# A nanobody against a Chroococcidiopsis DUF3226 protein

The target is a DUF3226 domain-containing protein from Chroococcidiopsis, possibly just one domain of it. The binding site is a helical face, with neighbouring loops and the C-terminal segment alongside. Nothing here is measured in an assay: all structures and effects on binding are model predictions.

Target: MPARPTQISKPKLLIGEGSEEILFFNALLSQLNITDVQVLEYGGKPGLGRFLKTLPQISGYREITSLGITRDADDSARSAFQSICSGLRNARLPVPNKLGEITTTTPQISILNISKNRTKS

Starting nanobody: QVQLVETGGGLVQAGGSLRLSCATSGFVSSKSVRGWYRQAPGKERELVASIFSERYILYADSVKGRFTISRDNAKNTISLEMNSLKPDDTAVYYCNIVDTLNNYKQNWGQGTQVTVSS

Predicted complex (target, then binder):
């Protein structure tokens, strides 16, 4: 649970593992003139489950229309995907069937992997 | 202040290759995000490739597998290797740097023309 008043003020949420993801994603959003996406950090691989459990309680969450979850797939894209799915299940949130797939829920949820040599546009 | 100069543009036949280079003068933070954008006549500027580090690289779907972005920290340059060029790749290509330490301020070069003939 964030001790500081983290608030969600935009309709789309993209969450990343650490500070480098936040810098990269915000720079891309600025370059693309995308202003309706908010980027939050979940604090590394061990922090994802906790962040997901607290996320629905953050002010503004009920207003979002989509949630993108990114994770580093260092060793295995399948293992990273299953870890995120487990975190979503434990948080009682909708779970996509596979990478890149968007759930039919509100918010729409999708899982995106980041790898050293294969970054999605 | 940061100045960006693109080189390497020109006329090439479809299927050919070009290598664009972007020389940077002035101070650029190691936490800057650098990229290549392009704009064809009558179209909006679009992202081609962006690089923060070897770990954080993004390509537009239309160029993935054909274009490669790289950076040379020693020479303070950014390169875009373009292979299997198509007429649809014809555009002015711009180098861009986003200063993540200065409210994501963007710096743009003047552009270099790439023309791919059929």
């Amino acid at each position: 649970m964030p001790a500081r008043p983290t608030q969600i003020s935009k309709p789309k949420l993209l969450i990343g593992e650490g500070s480098e993801e936040i810098l990269f994603f915000n720079a891309l959003l600025s370059q693309l003139n995308i202003t309706d996406v908010q980027v939050l950090e979940y604090g590394g691989k061990p922090g994802l489950g906790r962040f997901l459990k607290t996320l629905p309680q953050i002010s503004g969450y009920r207003e979002i229309t989509s949630l993108g979850i990114t994770r580093d797939a260092d060793d295995s894209a399948r293992s990273a995907f299953q870890s995120i799915c487990s975190g979503l299940r434990n948080a009682r949130l909708p779970v996509p069937n596979k990478l890149g797939e968007i759930t039919t829920t509100t918010p729409q949820i999708s899982i995106l992997n980041i790898s050293k040599n294969r970054t999605k546009s | 202040q940061v100045q960006l100069v693109e080189t390497g543009g020109g006329l090439v036949q479809a299927g050919g290759s070009l290598r664009l280079s972007c020389a940077t003068s002035g101070f650029v933070s190691s936490k800057s995000v650098r990229g290549w954008y392009r704009q064809a006549p009558g179209k909006e500027r679009e992202l081609v490739a962006s690089i923060f580090s070897e770990r954080y690289i993004l390509y537009a779907d239309s160029v993935k597998g054909r274009f490669t972005i790289s950076r040379d920290n020693a020479k303070n340059t950014i390169s875009l290797e373009m292979n299997s060029l198509k007429p649809d790749d014809t555009a002015v290509y711009y180098c861009n740097i986003v200063d993540t330490l200065n409210n994501y301020k963007q710096n743009w070069g003047q552009g270099t023309q790439v023309t791919v003939s059929s």

Numbering is sequential along each chain, not an antibody scheme. Mutations are always in the binder, and each candidate is made from and compared with the parent, the best design so far.

## CDR3 and CDR2 along the site

Problem: In CDR3, Y104 lies against target N26 and A27, while Q106 hydrogen-bonds to target S30 and touches Q31. Would Y104H with Q106R be expected to raise or lower binding?

Solution: Lower it, most likely, so the parent stays. The model cannot place this candidate reliably. Histidine may cover the helix less well, or arginine may fit poorly.

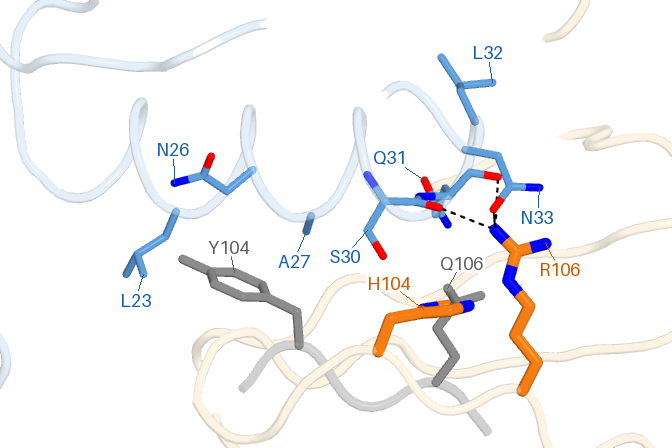
Q106R and Y104H near target N26, A27, S30 and Q31, with old side chains gray, new ones orange and target residues blue. The close-ups each come from a single predicted structure, whose polar contacts are dashed; the discussion ignores those that don't recur across predictions.

Problem: In CDR2, E54 grazes target K116 and I57 grazes target F24. Would E54D with I57E likely compromise the binder's hold?

Solution: Unlikely; the predicted hold is about the same, and the parent stays. D54 makes a backbone hydrogen bond with target R118, and E57 skims target T119 to S121. Binder K31 gains a salt bridge to target E20, but binder Y56 loses E20 and binder R55 nears the like-charged target K116. These shifts may cancel.

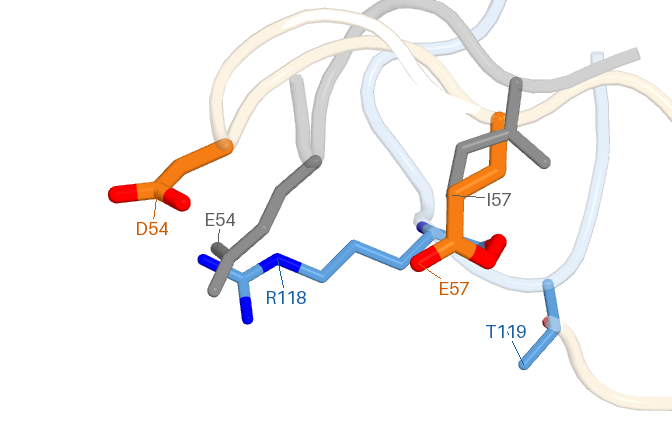
I57E and E54D beside target R118 and T119.

Problem: CDR3 residue T100 rests on target L23, and Y104 on target N26 and A27. How does T100V with Y104N change affinity?

Solution: It probably lowers it, and both are dropped. No dependable pose emerges. Valine is close to threonine in size, so the lost aromatic ring is the likelier, though unproven, cause.

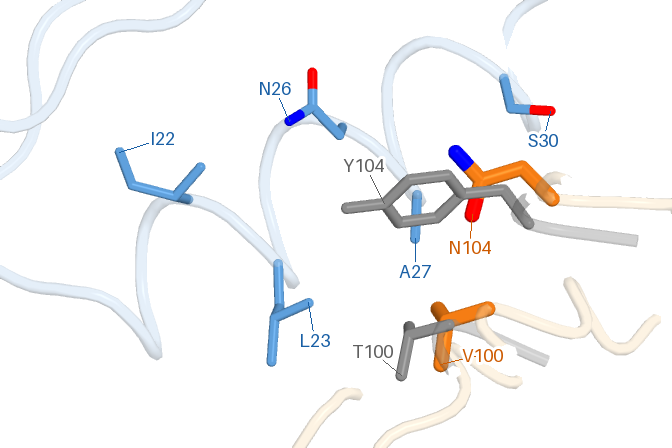
Y104N and T100V near target L23, N26 and A27.

Problem: CDR2 residue R55 forms a salt bridge with target D72, and I57 brushes target F24. For binding, is R55G with I57T an upgrade or a downgrade?

Solution: A large predicted downgrade, so the parent stays. The binder's placement becomes uncertain. Glycine removes the bridge and may also loosen the loop, though I57T could contribute.

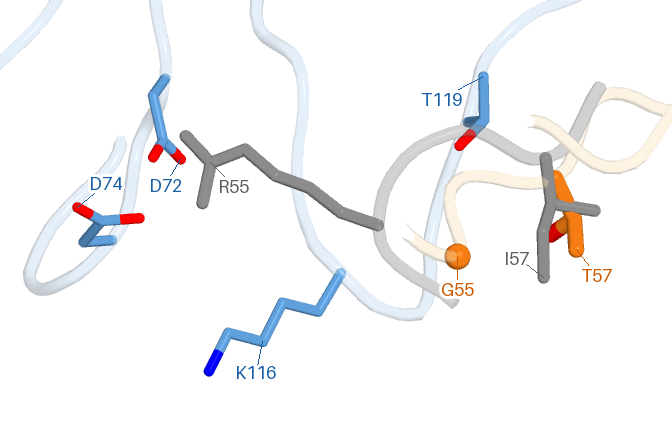
R55G and I57T, laid onto the parent's pose, near target D72, D74 and K116.

Problem: I57 only just reaches target F24, while Y104 covers target N26 and A27. How does I57P with Y104K compare with the parent in affinity?

Solution: It is predicted to fall short and is set aside. There is no trustworthy pose to inspect. Proline may distort CDR2, and lysine lacks tyrosine's flat face.

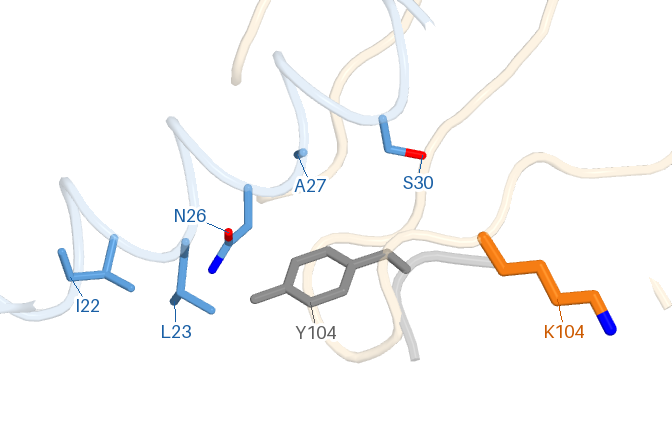
Y104K near target L23, N26 and A27.

Problem: R55 pairs with target D72, and Q106 bonds to target S30. Would R55L with Q106R be expected to raise or lower binding?

Solution: Lower it, most likely; neither is kept. The model settles on no clear arrangement. Q106R appears in a second setback, but leucine also gives up the salt bridge, so the cause is unresolved.

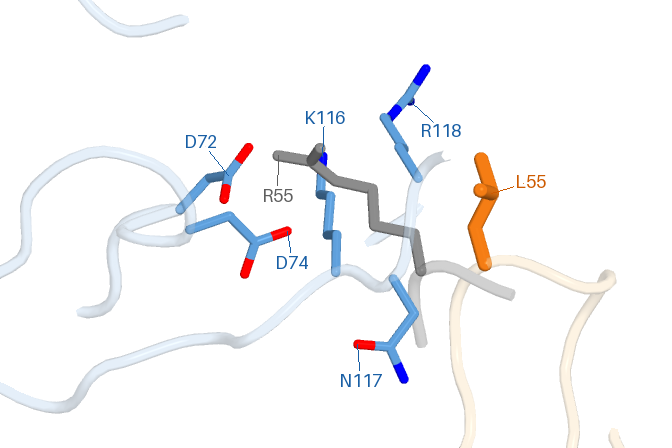
R55L near target D72, D74 and K116.

Problem: CDR3 residue N96 hydrogen-bonds to target Q31, and Y104 leans on target N26 and A27. Would N96K with Y104G likely compromise the hold?

Solution: Yes, it likely would, and the starting design remains the parent. The pose is again unreliable. Lysine may be too long for the bond to Q31, and glycine leaves no side chain against the helix.

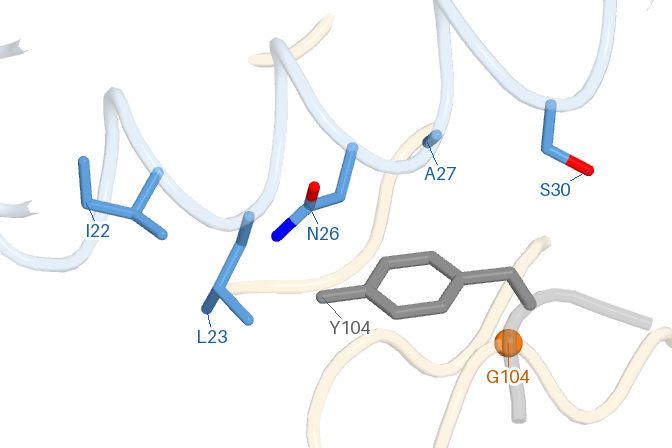
Y104G near target N26, A27 and S30.

## CDR2 and the edges of the helix

Problem: R55 bridges to target D72, and CDR2 residue L58 contacts target L28, T119 and K120. How does R55V with L58H change affinity?

Solution: It probably raises it greatly, and this candidate becomes the parent. V55 trades D72 for contact with target K116. H58 keeps only L28, while framework L47 gains target Q31. The binder may sit better on the helix, but the contacts hardly explain so large a gain, and neither mutation is tested alone.

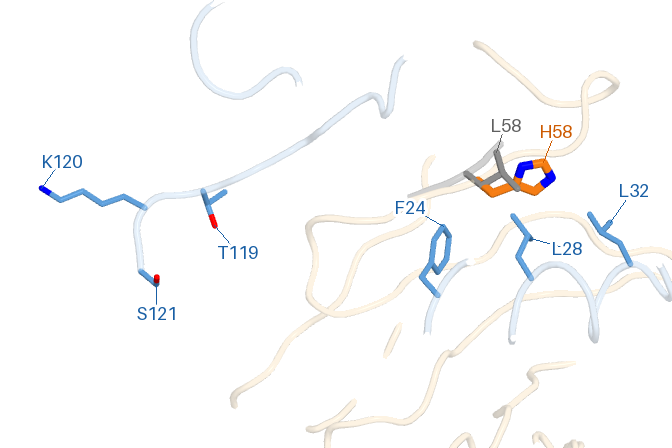
L58H near target L28, T119 and K120.

Problem: CDR2 residue F52 sits against target E20 and F24, and Q106 bonds to the backbone and side chain of target S30. For binding, is F52Y with Q106K an upgrade or a downgrade?

Solution: Neither; it is a predicted sideways move, and the parent stays. Y52 keeps its partners, hydrogen-bonds to E20 and reaches target L23. K106 keeps the backbone bond and swaps the other for target N33. Both seem to be workable substitutes.

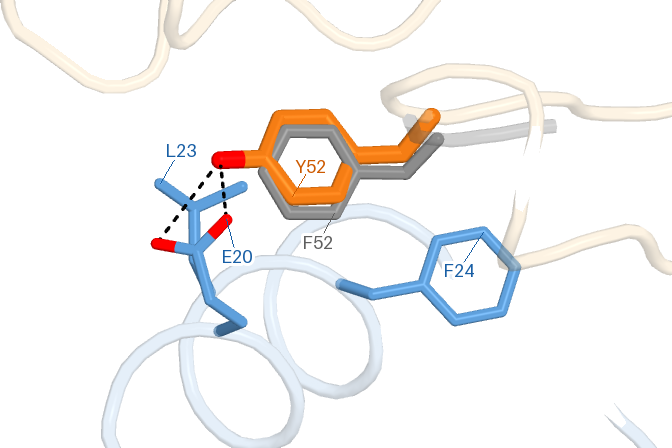
F52Y beside target E20, L23 and F24.

Problem: CDR2 residue S50 hydrogen-bonds to target Q31, and F52 meets target E20 and F24. How does S50Y with F52L compare with the parent in affinity?

Solution: It is predicted to fall far short and is discarded. L52 keeps both partners, and Y50 still bonds to Q31. However, binder L47 and N96 lose Q31, and binder Q106 loses the target S30 backbone. The bulky tyrosine may crowd out these neighbours.

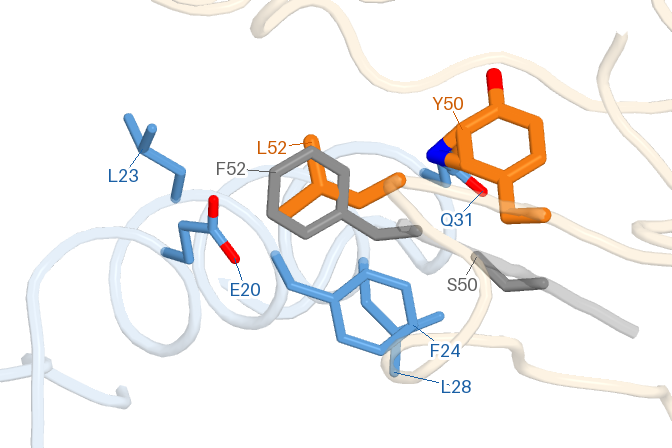
F52L and S50Y near target E20, F24 and Q31.

Problem: F52 touches target E20 and F24, while CDR2 residue Y56 lies among target E20, E21, F24 and I114. Would F52I with Y56R be expected to raise or lower binding?

Solution: Neither; it would likely leave binding about unchanged, so the parent stays. I52 retains its contacts, R56 forms salt bridges with target E21 and D72, and binder S53 bonds to E20. The charge pairing may offset the loss of aromatic surface.

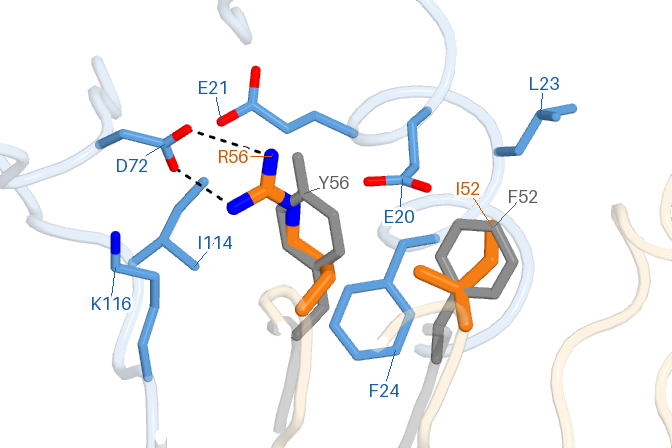
Y56R and F52I near target E20, E21, F24 and D72.

Problem: V55 rests on target K116, and Y56 on target E20, E21, F24 and I114. Would V55R with Y56R likely compromise the hold?

Solution: Unlikely; the hold would probably tighten, and this is the new parent. The restored R55 bridges to target D72 and D74. R56 bridges to E20 and E21 while still touching F24, and binder F52 reaches target L23. Paired arginines plausibly suit this acidic patch. Valine at 55 is evidently not needed to beat the start, which hints that H58 matters.

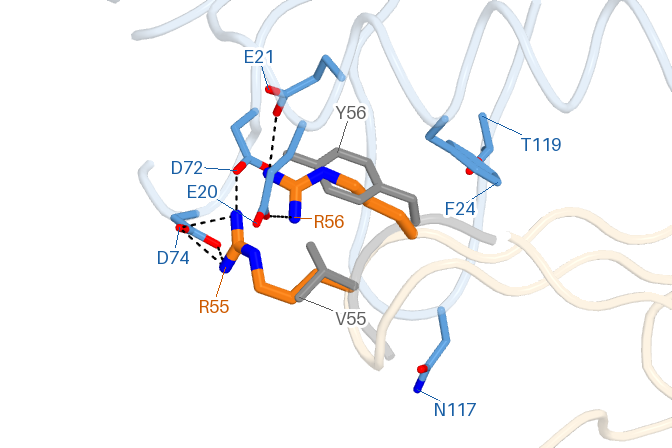
Y56R and V55R near target E20, E21, D72 and D74.

## CDR1 and its neighbours on the helix face

Problem: CDR1 residue R34 grazes target Q31, and Q106 hydrogen-bonds to target S30. How does R34A with Q106H change affinity?

Solution: It probably raises it, and both are carried forward. A34 remains marginal. H106 keeps a bond to S30 and lies against S30 and Q31, although binder F52 loses target L23 and binder R55 loses target D74. The ring may fit the helix end more snugly, but R34A could help indirectly.

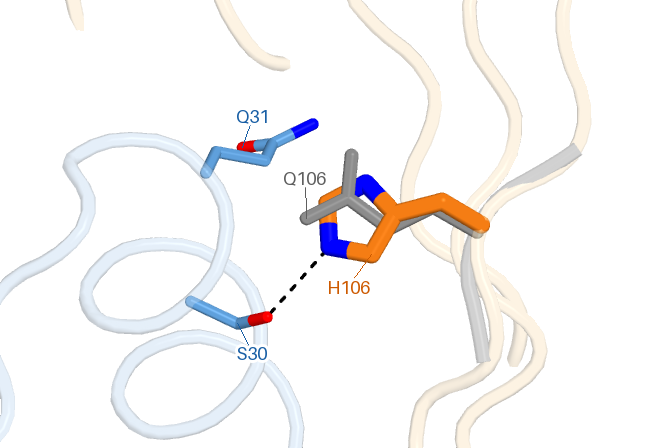
Q106H beside target S30 and Q31.

Problem: H58 contacts target L28, and Y104 now spans target L23, N26 and A27. For binding, is H58V with Y104D an upgrade or a downgrade?

Solution: A predicted downgrade, so the parent stays. V58 touches target F24 and L28, and binder R55 picks up target D74 and K116, but D104 scarcely reaches the helix. Losing tyrosine's coverage is a plausible cause, as may be losing H58.

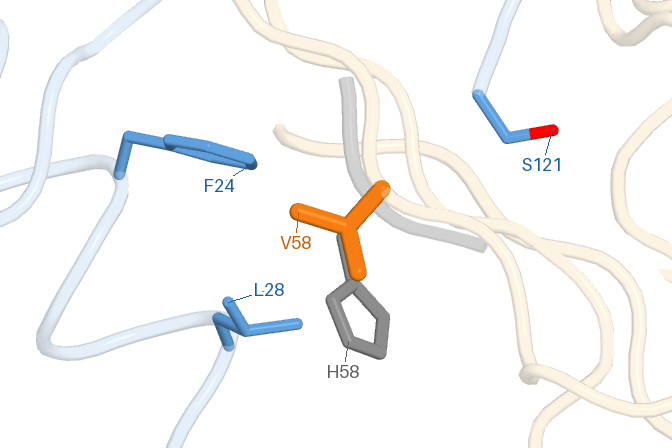
H58V near target F24 and L28.

Problem: CDR1 residue G35 just meets target Q31, and F52 lies on target E20 and F24. How does G35Y with F52N compare with the parent in affinity?

Solution: It is expected to fall far short and is dropped. The model finds no convincing pose. Tyrosine may not fit in glycine's space, and polar asparagine is a poor partner for F24.

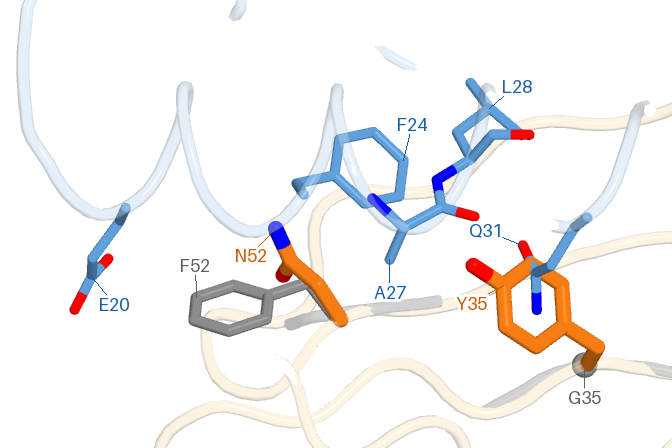
F52N and G35Y, laid onto the parent's pose, near target E20, F24 and Q31.

Problem: CDR1 residue V33 nestles against target F24 and A27, and F52 against target E20 and F24. Would V33L with F52N be expected to raise or lower binding?

Solution: Lower it sharply, most likely; the parent stays. The placement is too uncertain to read. F52N again accompanies a large loss, suggesting that this position needs a nonpolar surface, though leucine may also crowd A27.

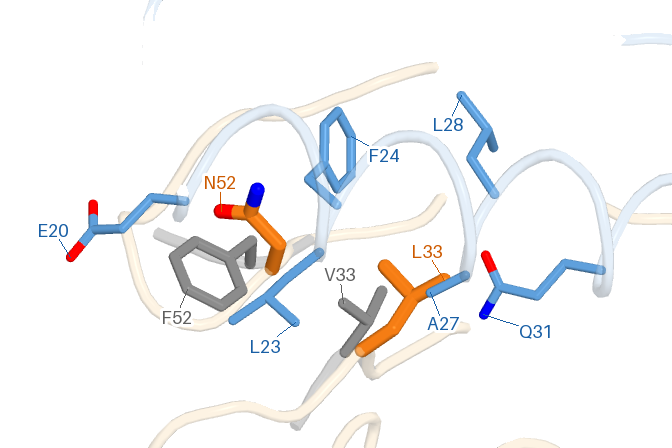
V33L and F52N, laid onto the parent's pose, near target E20, F24 and A27.

## The whole interface

The best design carries R34A, Y56R, L58H and Q106H. It is predicted to bind far better than the start, with moderate confidence in its interface.

Final nanobody: QVQLVETGGGLVQAGGSLRLSCATSGFVSSKSVAGWYRQAPGKERELVASIFSERRIHYADSVKGRFTISRDNAKNTISLEMNSLKPDDTAVYYCNIVDTLNNYKHNWGQGTQVTVSS

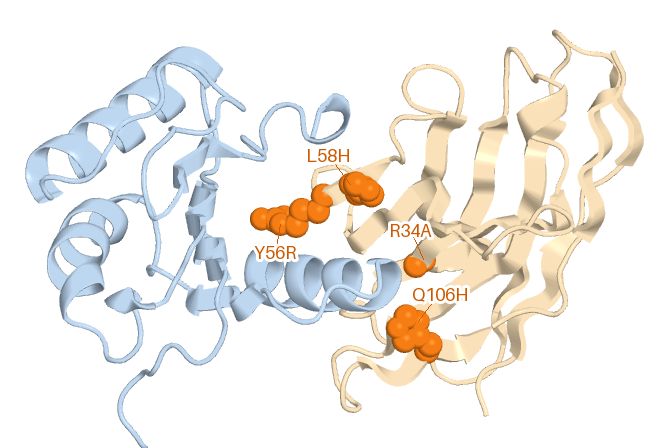
The final complex, with target pale blue, binder pale orange and side chains that differ from the start as orange spheres.

Because mutations come in pairs, each preference is an inference. The predictions favor nonpolar cover for target L23, F24 and A27 from binder V33, F52, V98 and Y104. Position 52 appears to accept tyrosine or isoleucine, while every candidate replacing Y104 fares worse.

At the acidic edge, they favor positive charge: binder R56 and K31 pair with target E20, and R56 also with E21. Arginine at 55 accompanies R56 well, though it is not among the final design's main contacts.

Around target Q31, they favor keeping the hydrogen bonds from binder Y37, S50 and N96, with L47 alongside. Histidine appears to suit position 58, against target L28, and position 106, against target S30 and Q31.

The predictions argue against bulky residues at binder 35, 50 or 96, asparagine at 52, glycine at 55, arginine at 106, and giving up the tyrosine at 104.